# A minibinder for the AP complex sigma subunit

The target is the AP complex subunit sigma from Amniota.

Target sequence: MQFMLLFSRQGKLRLQKWYVPLSDKEKKKITRELVQTVLARKPKMCSFLEWRDLKIVYKRYASLYFCCAIEDQDNELITLEIIHRYVELLDKYFGSVCELDIIFNFEKAYFILDEFLLGGEVQETSKKNVLKAIEQADLLQEVS

Starting binder sequence: GPRREFSEEEIELFADSLLPALRNEEPLREFPDEFEAALDRLLELLERRPSPANERRARVAREQRARVRRILREQ

Predicted starting complex, target first:
């Protein structure tokens, strides 16, 4: 996985995670072009598209689009499962998955993603273990 | 909650998400405590990374936090 983007139906970026070294200018250009491309697709089109030399896997959940860029050797169906599991983690922690939840909990959204993925690879697949790591981090902050 | 170091890029994204959301009166009236907590956190992040851009963001964030606090007093 090279990157993950979360953006609204209106094209507002809510979260970005990059696993490849790119300049801020390049990231902004990619984000603008990709968000425009995904949002232009008809609602019944499949969750996969080719963009430049990358495969794009995306899924909409409520008001948010979850978008991953992967290489030719990477599996699109595994990437969809990654998106689904990340959404389940966010839903379990926040109670819902909407734009305001990401805004109010931006640190926790990044922390959940970092516990779930390392370098764009699945590191922890158990939702219970990811949530327990978050609870332990919260307790350590409260004690200190 | 969990804490990590945020890049300038991530702080910019947080500010660009949070500050425009305060323009919507319905969400602001529904979630004033959550907006106040998010503004407090944004100000902490901006103060750790001083720059002309972040000073401007911090001034706007303080104005909005004062507005949110007035709403909280009136409820």
């Amino acid at each position: 996985m090279q990157f993950m983007l979360l953006f609204s139906r209106q094209g507002k970026l809510r979260l970005q995670k990059w696993y490849v070294p790119l300049s801020d200018k390049e990231k902004k250009k990619i984000t603008r072009e990709l968000v425009q491309t995904v949002l232009a697709r008809k609602p019944k089109m499949c969750s996969f598209l080719e963009w430049r030399d990358l495969k794009i896997v995306y899924k909409r959940y409520a008001s948010l689009y979850f978008c991953c860029a992967i290489e030719d050797q990477d599996n699109e169906l595994i990437t969809l499962e990654i998106i689904h599991r990340y959404v389940e983690l966010l839903d379990k922690y926040f109670g819902s998955v909407c734009e305001l939840d990401i805004i109010f909990n931006f640190e926790k959204a990044y922390f959940i993603l970092d516990e779930f993925l390392l370098g764009g690879e699945v590191q922890e697949t158990s939702k219970k273990n990811v949530l327990k790591a978050i609870e332990q981090a919260d307790l350590l902050q409260e004690v200190s | 909650g969990p804490r990590r170091e945020f890049s300038e890029e991530e702080i910019e994204l947080f500010a660009d998400s949070l500050l425009p959301a305060l323009r919507n009166e319905e969400p602001l009236r529904e979630f004033p405590d959550e907006f106040e907590a998010a503004l407090d956190r944004l100000l902490e992040l901006l103060e750790r990374r001083p720059s002309p851009a972040n000073e401007r963001r911090a001034r706007v964030a303080r104005e909005q936090r004062a507005r949110v606090r007035r709403i909280l007093r009136e409820q």

All structures and binding effects here are predicted rather than measured, and they may be mistaken.

## The N-terminal loop and the target's strand

The first mutant, P2→L, leaves predicted affinity about level with the starting design, which serves as the reference. In the binder's N-terminal loop, proline rests against target F111. Leucine keeps that contact and also reaches target K108 and A137, but the wider footprint brings no evident gain. The change is not kept.

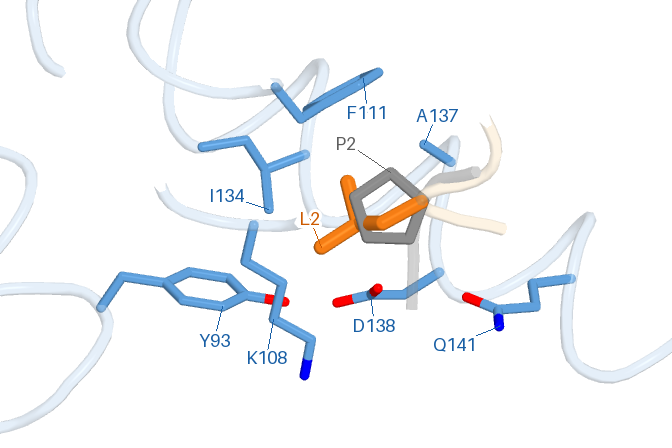
P2→L near target K108, F111 and A137, with the old side chain in gray, the new one in orange and target residues in blue. Here and below, any dashes link polar atoms that lie close in one sampled model; only those that persist from model to model count as bonds in the text.

With S17→N, in the binder's helix 1, predicted affinity rises. Serine hydrogen-bonds to the backbone of target L13 and lies against target I103. Asparagine keeps the backbone bond and, in place of the I103 contact, touches and hydrogen-bonds to target R14 in the adjoining strand. Its amide can both donate and accept hydrogen bonds, which probably suits this polar edge. Binder D16 also gains a backbone hydrogen bond with target K12, while binder E12 loses its salt bridge to target K28 and binder L13 moves off R14. This mutant becomes the reference.

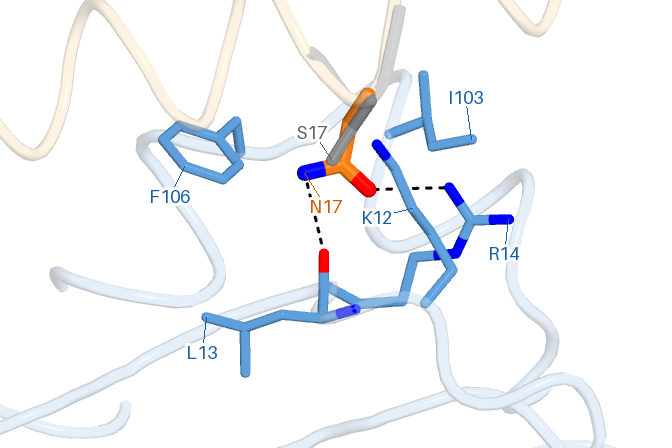
S17→N beside target K12, L13, R14 and I103.

N17→R scores far below the reference in the prediction. The mutant has no reliable bound arrangement, so its contacts cannot be read. Serine and asparagine are both compact and neutral, and a long, positive arginine may be too crowded here or be repelled by target K12 and R14. N17 stays.

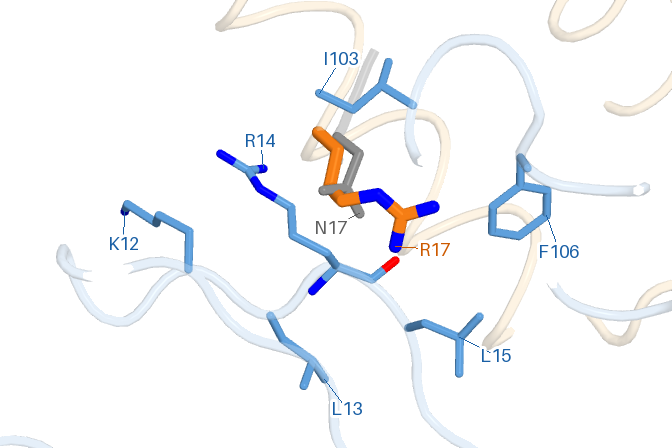
N17→R with target K12, L13, R14, L15 and I103.

## Charged side chains around the binder

E9→A is predicted to be harmless, with no clear benefit. This helix 1 glutamate lies against target Q16 and forms a salt bridge with target K27, but it also sits near the like charge of target D24. Alanine gives up both attraction and repulsion and only grazes D24, while binder E12 recovers its bridge to target K28. These effects may roughly cancel, and the reference keeps E9.

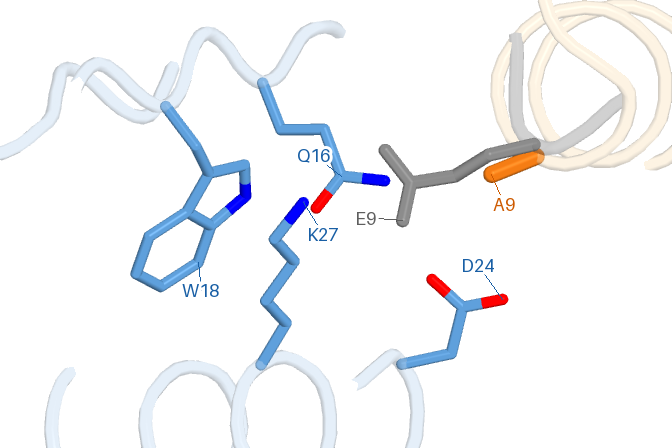
E9→A near target Q16, D24 and K27.

Predicted affinity also holds steady with R59→A, in helix 4. Neither arginine nor alanine makes lasting contact with the target, and the loss of a distant contact between binder R3 and target Q141 has little apparent effect. The change is set aside.

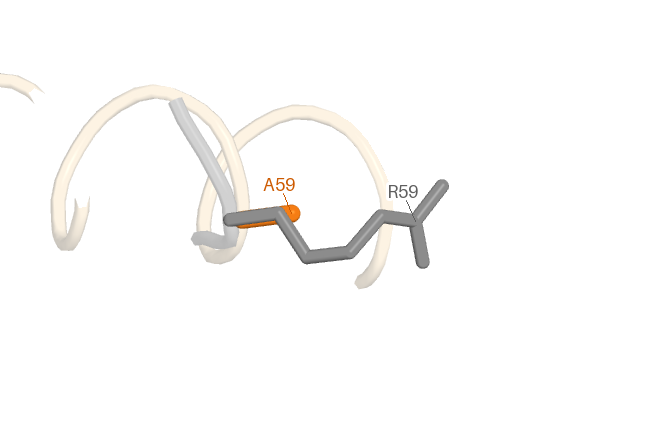
R59→A, with no target residue close enough to be drawn.

R4→N comes out behind in the prediction. From the N-terminal loop, arginine lies along target Y110 and forms a salt bridge with target D114, despite the nearby positive charge of target K17. The shorter, uncharged asparagine holds on to none of these residues, and binder G1 and R3 both lose touch with target Q141. Arginine's reach and charge seem to anchor the loop, so R4 is retained.

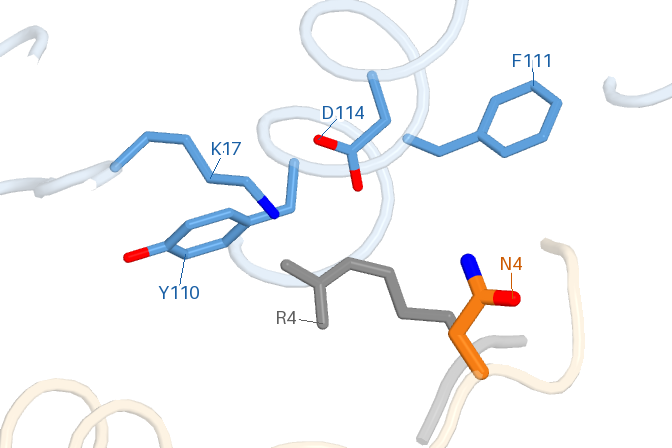
R4→N with target K17, Y110, F111 and D114.

## The N-terminal loop, helix 1 and helix 3

Predicted affinity falls with P2→L/E9→G/R41→V/L46→A. Position 2 moves from target K108 and F111 to target E107. G9 loses the salt bridge with target K27 and only brushes target Q16, while V41, in helix 3, cannot make arginine's bridge to E107. Position 46, also in helix 3, stays clear of the target with either side chain. Elsewhere, binder L13 leaves target F106, although E12 regains target K28 and N17 meets target I103.

Glycine tends to destabilize helices, and trimming a leucine could weaken the binder's own fold, but no single change can be blamed. The whole set is dropped.

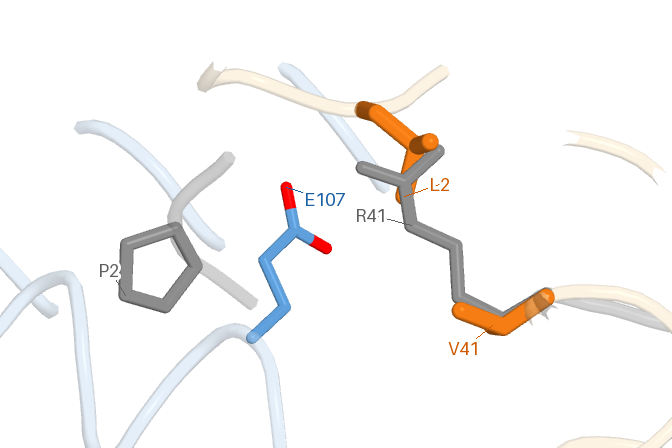
P2→L and R41→V with target E107, the old binder laid onto the new pose.

P2→L alone, now in the N17 background, again makes little difference to predicted affinity. Here proline touches both target K108 and F111, whereas leucine touches only F111, and binder G1 loses its backbone hydrogen bond with target Q141. Either nonpolar residue appears adequate against the F111 ring. The reference keeps proline.

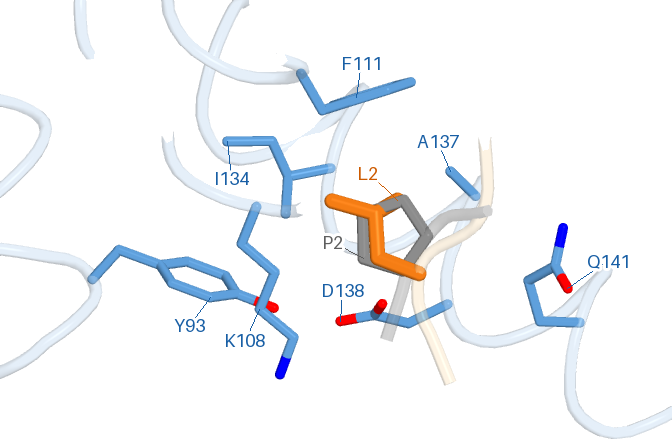
P2→L beside target K108, F111 and Q141.

D16→E, in helix 1, is predicted to be neutral. The longer glutamate keeps the negative charge, but the backbone hydrogen bond with target K12 gives way to a glancing contact. The bond between binder G1 and target Q141 disappears too. Neither bond seems essential, and the change is not adopted.

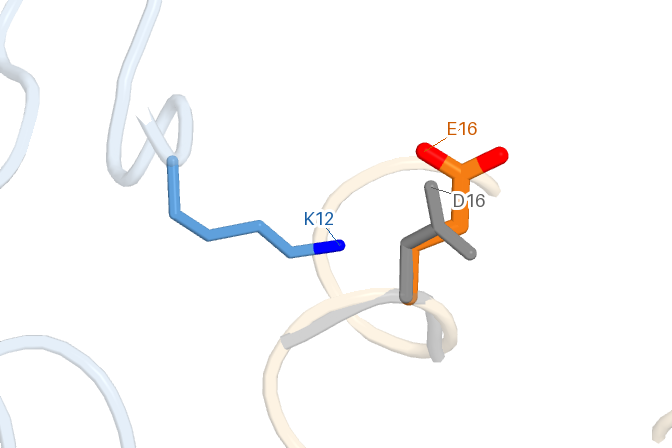
D16→E next to target K12.

E9→Q scores about even with the reference in the prediction. Glutamine gives up the contact with target Q16 and the salt bridge to target K27, but it can donate a hydrogen bond to target D24, which glutamate would repel. As with alanine, binder E12 regains target K28. Position 9 seems able to trade one polar arrangement for another, and E9 remains.

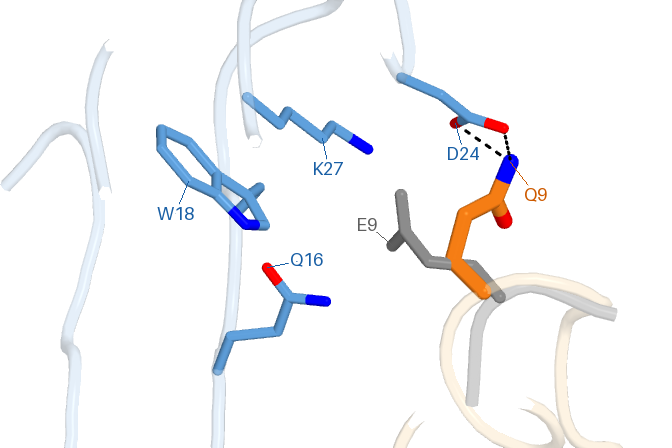
E9→Q among target Q16, D24 and K27.

R41→N is predicted to be harmless. The helix 3 salt bridge to target E107 shrinks to a faint touch, and binder G1 and R3 lose target Q141, while binder A38 settles against target F104. The bridge may be worth little, as is common for exposed ion pairs, or the new contact may compensate. The reference is unchanged.

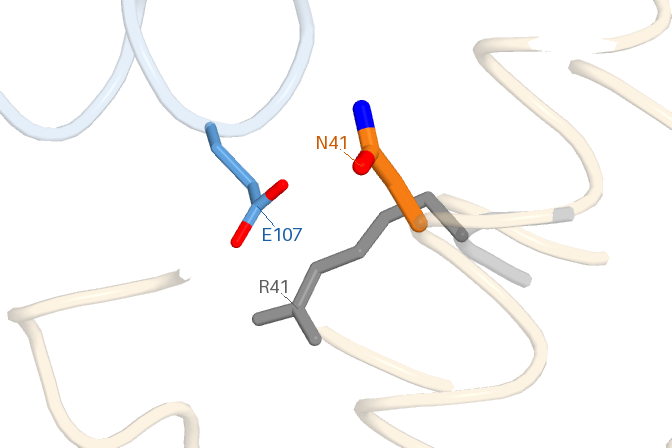
R41→N opposite target E107.

Predicted affinity drops with E12→P. In the reference, this glutamate only skims target K28, and proline makes no lasting target contact. Binder G1 even gains a backbone hydrogen bond with target D138. The likelier cost lies within helix 1, since proline lacks the backbone NH that a helix needs and could distort the segment carrying binder L13 and N17. The change is discarded.

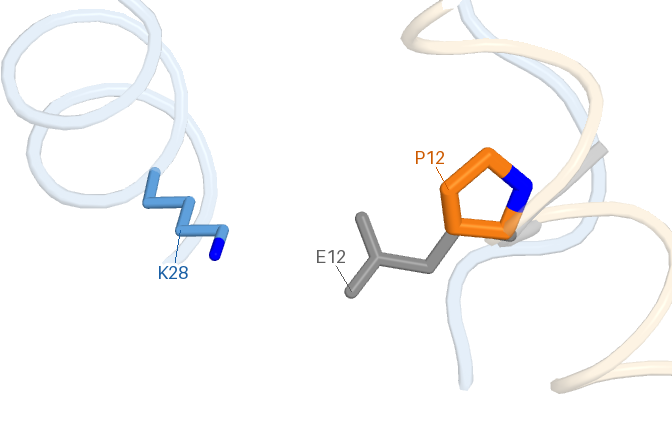
E12→P near target K28.

## Around target L100, F104 and F106

P2→L/E9→A/F14→S/P27→L comes out ahead in the prediction. L2 keeps target F111 but not K108. A9 exchanges glutamate's charged contacts for a backbone hydrogen bond with target Q16. In helix 1, S14 still touches target F106, as the much larger phenylalanine does. In helix 2, L27 sits against target L100, which proline scarcely reaches. Binder E12 bridges to target K28, N17 adds target I103, and binder L13 gains target R14 while losing F106. Binder G1 and R3 let go of target Q141.

The leucine pairing could bury more nonpolar surface, and the smaller residue at 14 could let helix 1 settle differently. P2→L and E9→A are each neutral alone, which hints at positions 14 and 27, but neither is tested separately and the changes may cooperate. All four pass into the new reference.

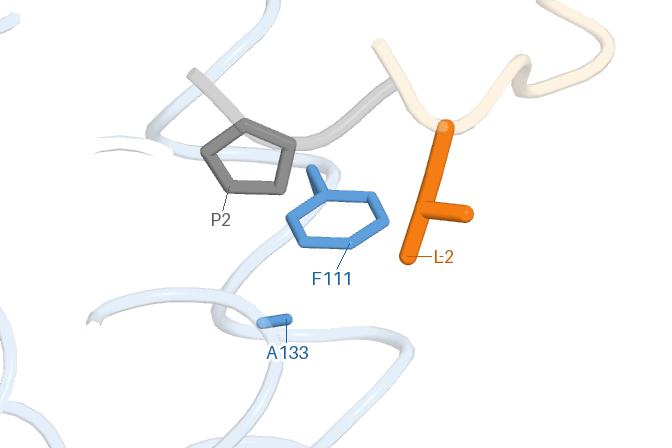
P2→L with target F111 and A133, the old binder laid onto the new pose.

With E8→A, predicted affinity falls sharply. Neither side chain at this helix 1 position has a stable target contact, yet the binder shifts on the target. The contacts do not explain the loss, though glutamate might support the binder's own structure or charge balance. E8 is kept.

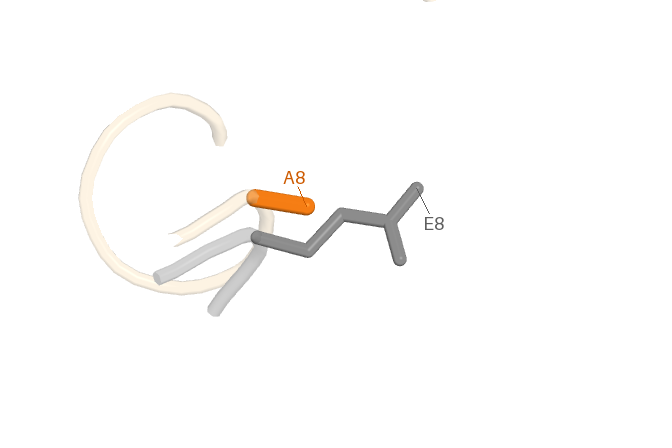
E8→A, with no target residue near enough to be shown.

F31→H is predicted to be helpful. From the loop before helix 3, phenylalanine touches target L100 and F104, whereas histidine touches only F104. A smaller, more polar ring may suit this spot now that binder L27 covers L100, although the contacts alone do not account for the gain. H31 joins the reference.

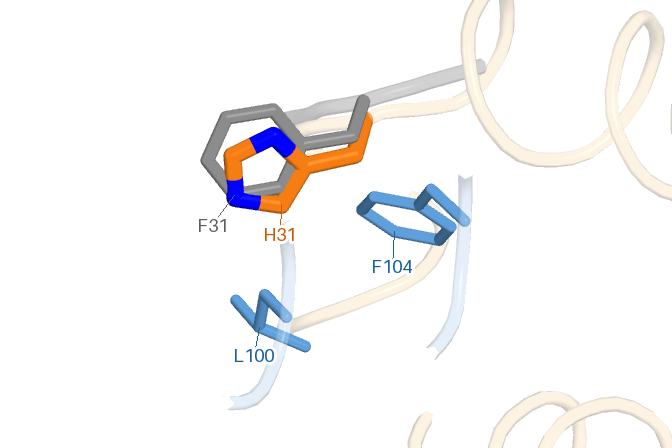
F31→H beside target L100 and F104.

S14→H scores far below the reference in the prediction. Histidine still meets target F106, but binder A9 loses its backbone bond with target Q16, N17 leaves target I103, and R4 fits less closely against target D114. Size alone is an incomplete explanation, because earlier references hold phenylalanine here. A ring that is both bulky and polar may be hard to bury against F106 and so disturb helix 1. S14 stays.

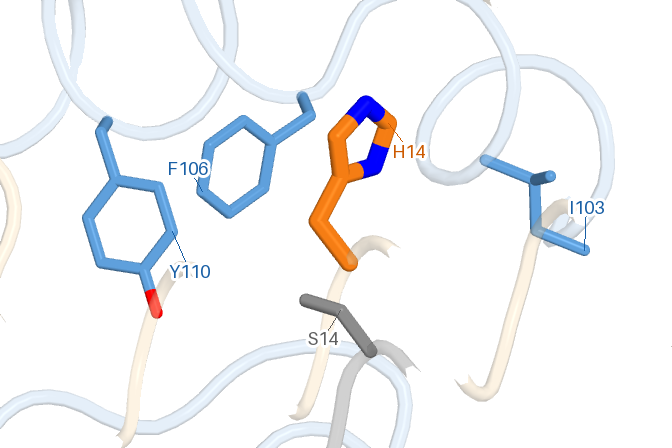
S14→H with target I103, F106 and Y110.

R41→K is predicted to be harmful. In this reference, arginine makes only light contact with target F106 and E107, while lysine keeps the positive charge and lies against E107. Since asparagine is tolerated here in an earlier background, these contacts offer no clear reason for the decline. R41 is retained.

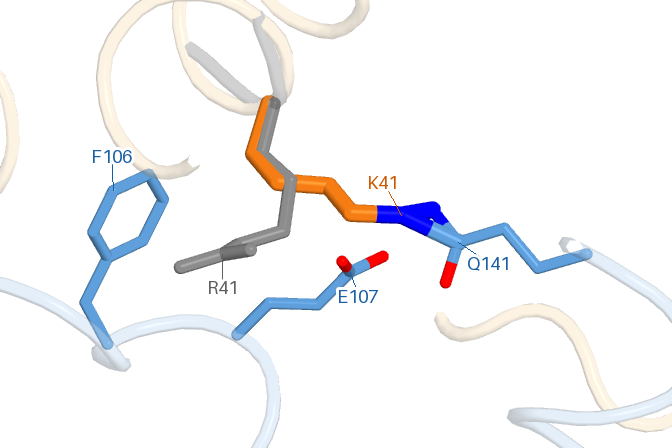
R41→K with target F106 and E107, the old binder laid onto the new pose.

## What the target wants from a binder

The best design is the F31→H mutant, which carries P2→L/E9→A/F14→S/S17→N/P27→L/F31→H relative to the start. Its predicted affinity is far above that of the starting design, and its interface is modelled with confidence.

Final binder sequence: GLRREFSEAEIELSADNLLPALRNEELLREHPDEFEAALDRLLELLERRPSPANERRARVAREQRARVRRILREQ

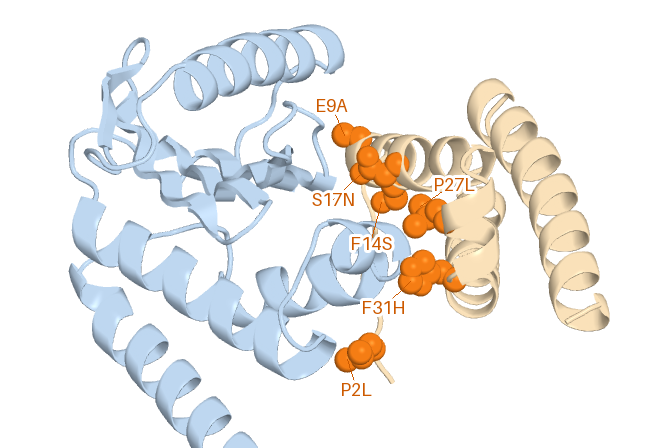
The whole final complex, with the target in pale blue, the binder in pale orange and side chains that differ from the start as orange spheres.

The predictions favor a binder that covers the target's nonpolar helical surface. Binder L27 meets target L100, while H31, E34, F35 and A38 surround target F104. Binder F6, S14, L42 and L45 meet target F106, F6 and E10 lie against target Y110, and L2 covers target F111. Binder L13 runs along target residues 13 to 16. Many of these positions are never varied, so their role is inferred from structure alone. Larger is not always better here, since histidine is favored over phenylalanine at 31 and serine over histidine at 14.

At the polar edges, the predictions favor a compact, neutral hydrogen-bonding residue at binder position 17, with asparagine engaging target L13 and R14. They also favor a long, positive side chain at position 4, with arginine reaching target Y110 and D114. There is more freedom at position 2 (proline or leucine), 9 (glutamate, alanine or glutamine), 16 (either acid) and 59 (arginine or alanine).

The changes they disfavor are arginine at 17, asparagine at 4, histidine at 14, lysine at 41 and proline at 12 within helix 1. They also favor keeping E8, a reminder that a residue can matter without touching the target.